Q: The target is a bacterial HEPN domain-containing protein: MANLRVVKKDIDFLLAQVISDCWTFIYINPTKQSEAAIEIMNDAIELRNSLYTRVNHPDRKSLKDSYKAVNIDLLKGVDALFVRISELTK

The starting binder is a nanobody, numbered sequentially along its chain: QGQLVESGGGLVQPGGSLRLSCADAGSSFEFSKMAWYRQAPGKERELVARITAFGKLDYADFVKGRFTISRDNAKSTLYLQMNSLKPEDTAMYYCARRAYKSNGIGIYWGQGTRVTVSA

Here is the predicted structure of the unmutated complex.
């Protein structure tokens, strides 16, 4: 079912949502606290690049297993980033 | 807040090896930004190696492939494998974790572990 293009599209879609939420926070709260939101965006870019490398250079015995591991790590990483965004409000 | 406890330091001859450990009792270890720093007597604390939230590794230039940072999420432990040790590596080694506060970003520091490389 999943192929390289579909997996990359999922990565980009979810991380774009993280980045969009960070920009919304910065726009609403143009104070020193914006530093934390910027760090979340940088971490999202790092996650994207890390997952892209793994999609381009599969590290498991099958492509199916490799893409499954990437999807699991994508969801865990995105969840961690959204939790950090929610903590910016207090 | 997390509590960082370093171990594994000691006295070693030049060319020897040590493995430093940093146990982190805090929550959310898996995605923590963590680092090793060192401070020699009379010098400023300097970065040795760091690991980012999603696993990218950065090393100071003086490391030159001799040290390896890693972590074990199941044990909530950060490691620094130090090989080919030189007298210049003599220092207190500190574990550091990025702290996120409502008004900014800070660092939690461990107490440090001493490494002495002496002929």
């Amino acid at each position: 079912m999943a192929n390289l293009r579909v997996v990359k599209k999922d990565i980009d879609f979810l991380l774009a949502q993280v980045i969009s939420d960070c920009w919304t926070f910065i726009y609403i709260n143009p104070t020193k606290q914006s530093e934390a939101a910027i760090e979340i965006m940088n971490d999202a870019i790092e996650l994207r690049n890390s997952l892209y490398t793994r999609v381009n250079h599969p590290d498991r015995k099958s492509l199916k297993d490799s893409y499954k591991a990437v999807n699991i790590d994508l969801l865990k990483g995105v969840d961690a980033l959204f939790v950090r965004i929610s903590e910016l409000t207090k | 807040q997390g509590q960082l406890v370093e171990s594994g330091g000691g006295l070693v001859q030049p060319g020897g090896s040590l493995r430093l450990s940093c146990a982190d009792a805090g929550s959310s270890f898996e995605f923590s930004k963590m680092a090793w720093y060192r401070q020699a007597p009379g010098k400023e604390r300097e970065l040795v190696a760091r690991i980012t939230a999603f696993g990218k590794l950065d090393y100071a230039d003086f490391v030159k492939g001799r040290f390896t940072i890693s972590r074990d999420n199941a044990k909530s432990t950060l490691y620094l494998q130090m090989n080919s040790l030189k007298p210049e590596d003599t220092a207190m080694y500190y574990c550091a974790r990025r702290a996120y506060k409502s008004n900014g970003i800070g660092i939690y520091w461990g107490q440090g572990t001493r490494v002495t490389v002496s002929a």

A: Every structure and every effect on binding discussed here is computed by a predictive model, not measured.

Q: The binder's CDR3 has Arg98 in a salt bridge with target Glu39, and Ile105 against target Glu35 and Glu39. Does Arg98Leu with Ile105Leu damage the interface?

A: Yes, binding likely suffers, and no reliable pose emerges. Losing a positive charge beside an acidic patch is a plausible cause, though the two replacements cannot be separated.

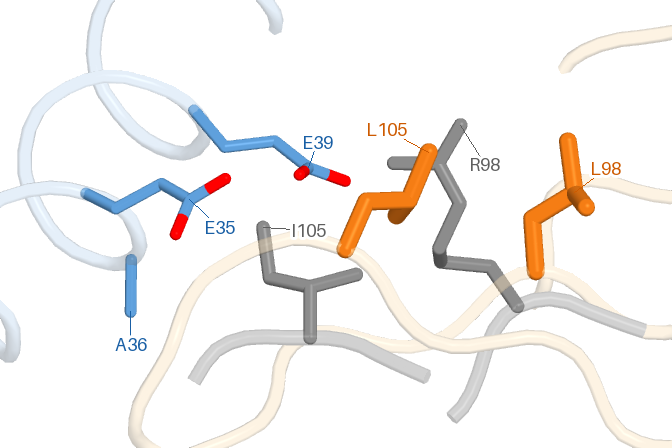
Arg98Leu and Ile105Leu overlaid on the parent's pose, with old side chains gray, new ones orange, and target Glu35, Ala36 and Glu39 blue. Throughout, dashed lines are the polar contacts of just the one model drawn; the description keeps to bonds found in a majority of the models.

Q: Tyr100, also in CDR3, hydrogen-bonds to target Glu39 and rests against it and Arg84. Does Tyr100Leu weaken or strengthen binding?

A: It weakens predicted binding, leaving the nanobody's placement uncertain. Leucine has neither the ring nor the hydroxyl, which this parent seems to rely on.

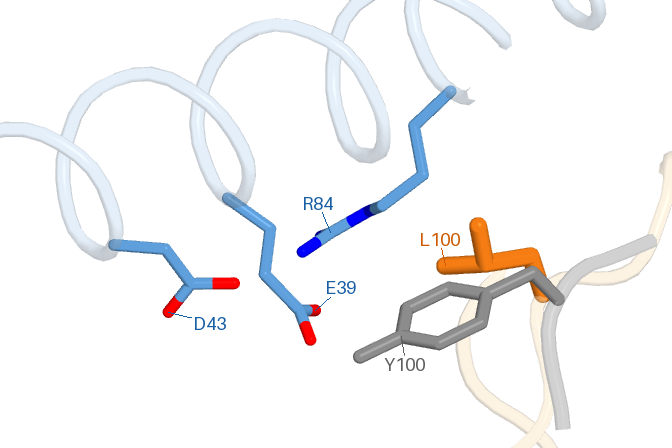
Tyr100Leu overlaid on the parent's pose, near target Glu39, Asp43 and Arg84.

Q: In CDR2, Phe54 lies against target Asp43, Leu47, Gly77 and Leu81, with a backbone hydrogen bond to Glu46. Is Phe54Leu a gain, a loss or neutral?

A: A predicted loss, with no dependable pose. Leucine is still hydrophobic, but may fill this patch on the target's helices less well than a flat ring.

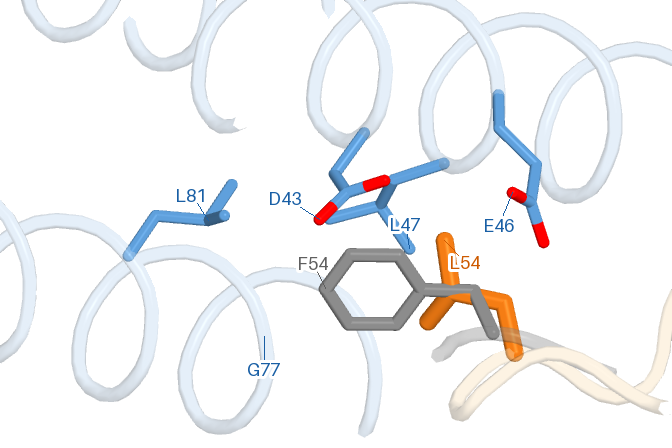
Phe54Leu overlaid on the parent's pose, among target Asp43, Glu46, Leu47, Gly77 and Leu81.

Q: Thr52 in CDR2 touches target Glu46 and hydrogen-bonds to it. What happens with Thr52Gly?

A: Binding probably improves, and this design becomes the parent. Gly52 only grazes target Glu46, but binder Gly55 and Lys56 now make backbone hydrogen bonds to that glutamate, and binder Lys33 settles against target Asp43. Removing the side chain may let the loop close around the carboxylate.

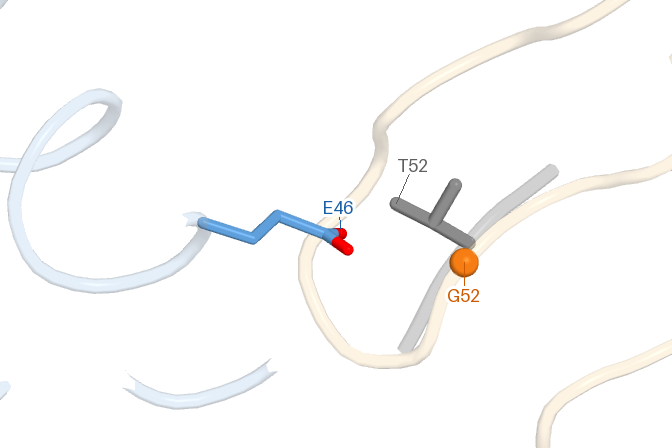
Thr52Gly beside target Glu46.

Q: Binder Phe54 now also leans on target Glu46, while binder Ile105 meets target Glu35 and Ala36. Does Phe54Tyr with Ile105Leu harm the interface?

A: Yes, binding likely suffers badly, and the complex cannot be modelled with confidence. A hydroxyl may be unwelcome near target Leu47 and Leu81, but this pair alone cannot assign blame.

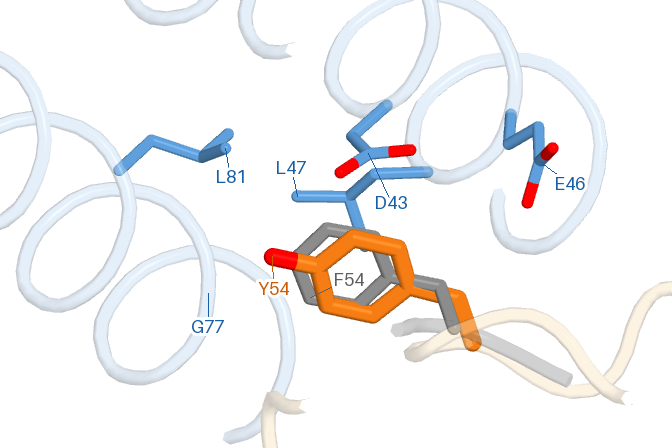
Phe54Tyr among target Asp43, Glu46, Leu47, Gly77 and Leu81.

Q: Lys33 in CDR1 forms salt bridges with target Glu39 and Asp43, close to the like-charged Arg84. Does Lys33Gly, with Phe54Leu at the hydrophobic patch, weaken or strengthen binding?

A: It greatly weakens predicted binding, and no trustworthy pose remains. The design gives up both a charge partner for the acids and the aromatic ring, and either could matter.

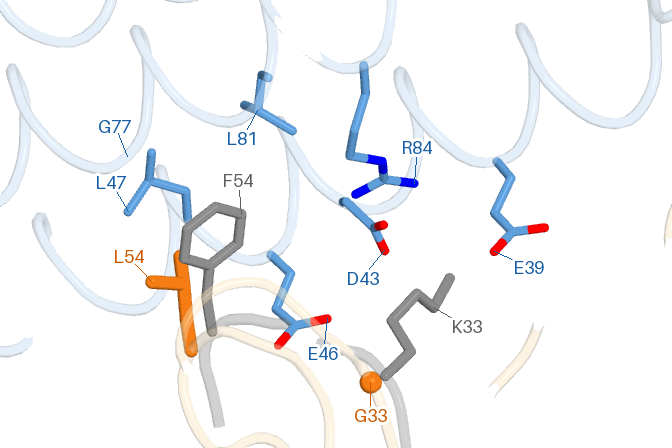
Lys33Gly and Phe54Leu overlaid on the parent's pose, near target Glu39, Asp43, Leu47, Leu81 and Arg84.

Q: In the Gly52 parent, binder Tyr100 only brushes target Ala36. Is Tyr100Leu a gain, a loss or neutral here?

A: A predicted gain, and it is carried forward. Leu100 lightly touches target Gln33, Ala36, Glu87 and Leu88, and binder Arg98 adds a salt bridge to target Glu35. Binder Lys33 loses its packing against target Glu39, and binder Ser102 its backbone hydrogen bond to target Gln33. The reversal may arise because tyrosine has already lost its hydrogen bond in this parent, so removing it costs little.

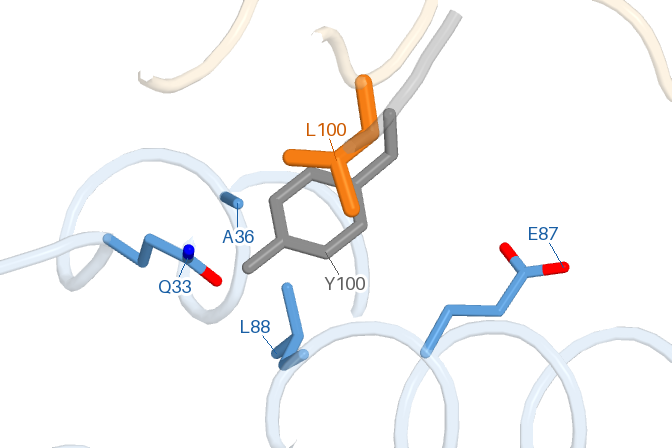
Tyr100Leu near target Gln33, Ala36, Glu87 and Leu88.

Q: Phe31 in CDR1 rests on target Lys76 and Ala80. What happens with Phe31Tyr?

A: Binding probably deteriorates. Tyrosine keeps only the Ala80 contact, and salt bridges from binder Glu30 to target Lys76 and from binder Arg98 to target Glu35 disappear. Accommodating the hydroxyl may shift this edge of the interface.

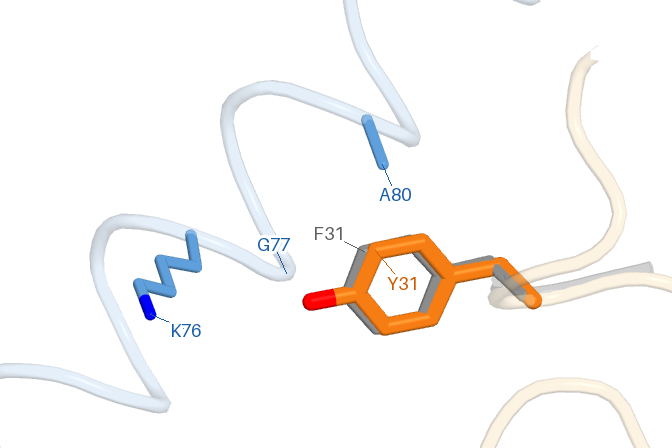
Phe31Tyr near target Lys76, Gly77 and Ala80.

Q: Binder Ile105 currently sits against target Ala36 and Glu39. Does Ile105Tyr damage the interface when paired with Phe31Gln, which removes the ring beside target Lys76 and Ala80?

A: Yes, binding likely suffers severely. Tyr105 keeps the same partners, while Gln31 retains only target Ala80. Binder Lys33 regains packing against target Glu39, but binder Phe54 and Gly55 lose their hold on target Glu46. Either replacement might tilt the nanobody enough to loosen CDR2.

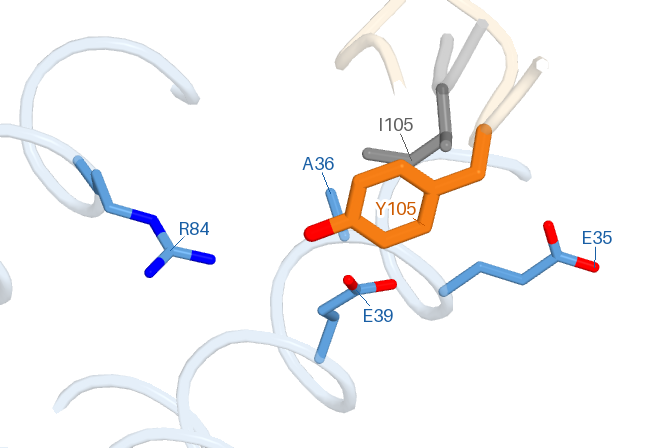
Ile105Tyr near target Glu35, Ala36, Glu39 and Arg84.

Q: Binder Lys56 touches target Glu46 and makes a backbone hydrogen bond to it, while binder Arg98 pairs with target Glu35 and Glu39. Does Lys56Gly with Arg98Leu weaken or strengthen binding?

A: It sharply weakens predicted binding, with no convincing pose. Stripping two positive charges from a binder facing acidic helices is a likely reason, though each one's share is unknown.

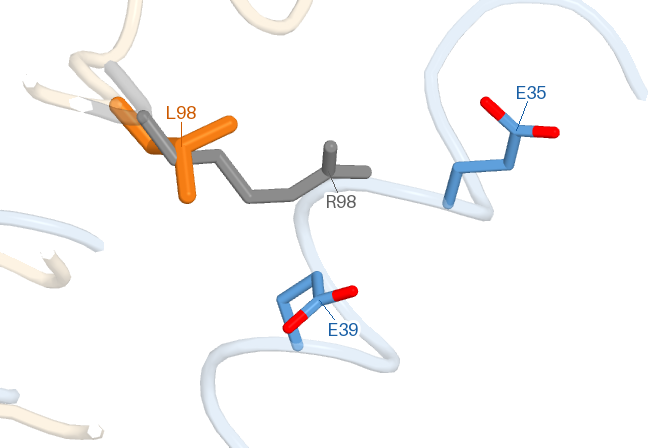
Arg98Leu near target Glu35 and Glu39.

Q: Binder Phe54 still contacts target Asp43, Glu46, Leu47, Gly77 and Leu81. Is Phe54Tyr alone a gain, a loss or neutral?

A: A large predicted loss, and the placement becomes unreliable. Only a hydroxyl is added, which suggests that the site lacks either room or a polar partner for it.

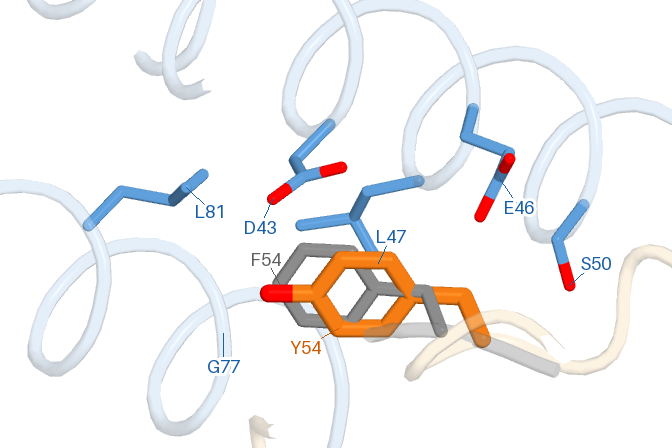
Phe54Tyr among target Asp43, Glu46, Leu47, Ser50, Gly77 and Leu81.

Q: In CDR3, Ile105 touches target Ala36 and Glu39, while its neighbour Ile107 makes no consistent target contact. What happens with Ile105Leu plus Ile107Asp?

A: Binding probably improves, and both replacements join the parent. Leu105 keeps the same partners and Asp107 gains no lasting one, while binder Arg98 loses its salt bridge to target Glu35 and its packing against Glu39. These contacts do not explain the gain, and neither replacement can be credited alone.

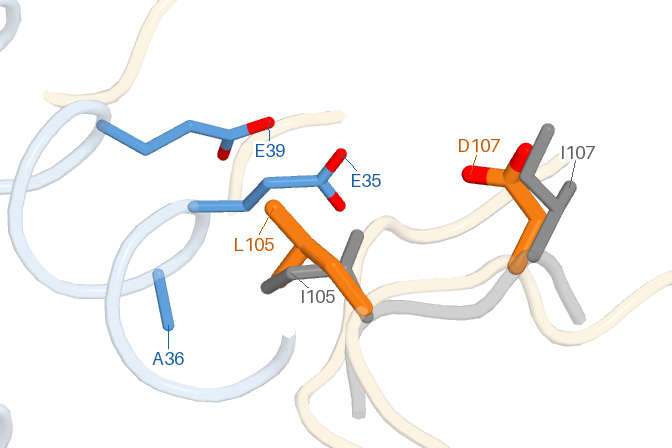
Ile105Leu and Ile107Asp, with target Glu35, Ala36 and Glu39.

Q: Binder Lys56 still lies against target Glu46, with its backbone hydrogen bond. Does Lys56Gln hurt the interface?

A: Yes, binding likely suffers. Glutamine preserves both interactions, and binder Leu105 even adds a contact with target Glu35. The cost may lie in losing lysine's longer-range attraction to the acidic surface.

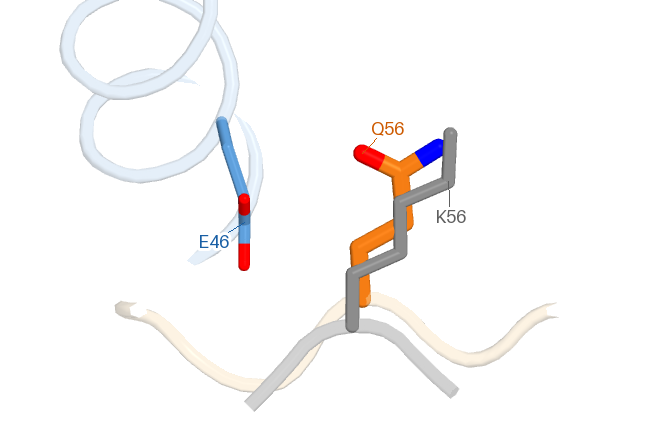
Lys56Gln beside target Glu46.

Q: Binder Lys33 bridges target Glu39 and Asp43, and binder Leu100 now rests on target Leu88. Does Lys33Tyr with Leu100Ile weaken or strengthen binding?

A: It weakens predicted binding a great deal, leaving no credible pose. Tyrosine is bulky and cannot form those salt bridges, which may be the reason, although isoleucine's different branching could also contribute.

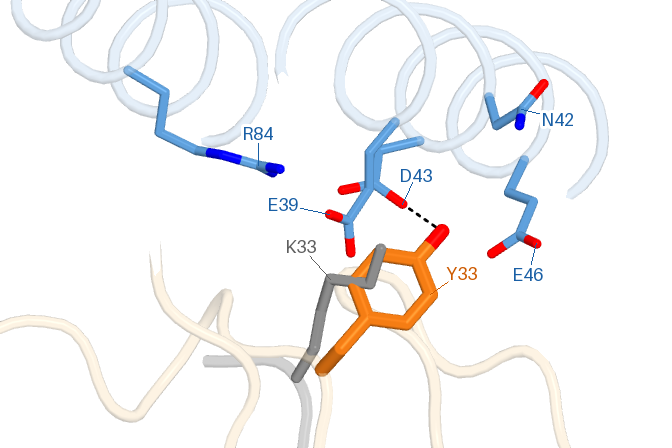
Lys33Tyr near target Glu39, Asn42, Asp43, Glu46 and Arg84.

Q: Binder Phe31 covers target Lys76 and Ala80, and binder Phe54 the patch around target Leu47 and Leu81. Is Phe31Gln with Phe54Ile a gain, a loss or neutral?

A: A heavy predicted loss, with the arrangement unresolved. Removing both rings probably sacrifices too much nonpolar contact.

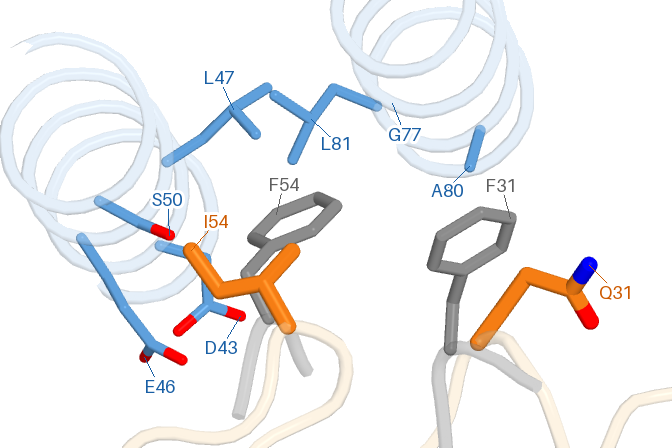
Phe31Gln and Phe54Ile overlaid on the parent's pose, near target Asp43, Glu46, Leu47, Gly77, Ala80 and Leu81.

Q: With Leu105 and Asp107 in the parent, binder Phe54 keeps the same target partners. What happens when this binder carries Phe54Tyr?

A: Binding probably deteriorates steeply. Tyr54 holds target Asp43, Glu46 and Leu47 and keeps the backbone hydrogen bond, but loses Gly77 and Leu81. Binder Lys33 no longer presses against target Asp43 or sits near Arg84. The hydroxyl seems to keep the ring from seating fully.

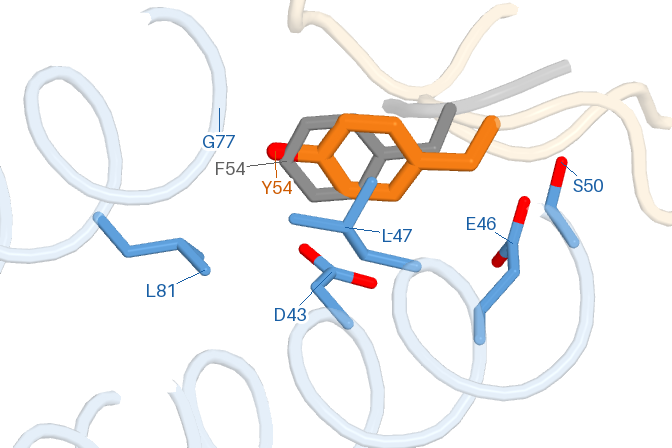
Phe54Tyr with target Asp43, Glu46, Leu47, Ser50, Gly77 and Leu81.

Q: Which design is best overall?

A: The one carrying Thr52Gly, Tyr100Leu, Ile105Leu and Ile107Asp. It is predicted to bind far better than the start, with moderate confidence in its modelled interface: QGQLVESGGGLVQPGGSLRLSCADAGSSFEFSKMAWYRQAPGKERELVARIGAFGKLDYADFVKGRFTISRDNAKSTLYLQMNSLKPEDTAMYYCARRALKSNGLGDYWGQGTRVTVSA

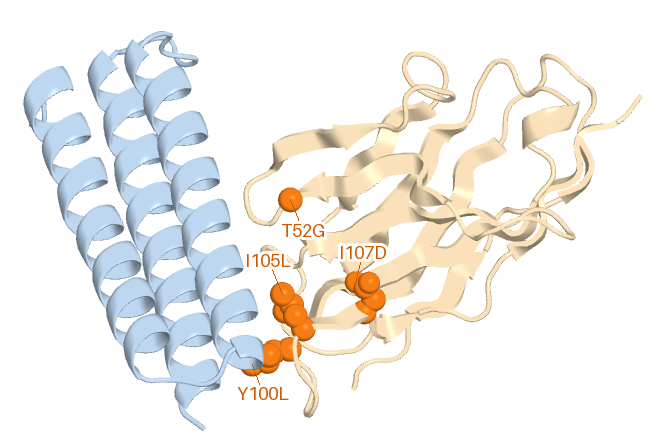
The final complex, with the target pale blue, the binder pale orange, and side chains that differ from the start as orange spheres.

Q: What does this target want from a binder?

A: The predictions favor phenylalanine at binder position 54, against target Leu47, Gly77 and Leu81, and at position 31, against target Lys76 and Ala80. Every design replacing either fares worse, even with tyrosine.

They also favor positive binder residues facing target Glu39, Asp43 and Glu46, namely Lys33, Lys56 and Arg98, though only Lys56 is replaced on its own. Glycine at binder position 52 appears to let the CDR2 backbone grip target Glu46. With that glycine present, leucine suits binder position 100, and Leu105 with Asp107 is favored as a pair.

The replacements to avoid are those that add a hydroxyl to either phenylalanine, remove its ring, or take positive charge away from the target's acidic face.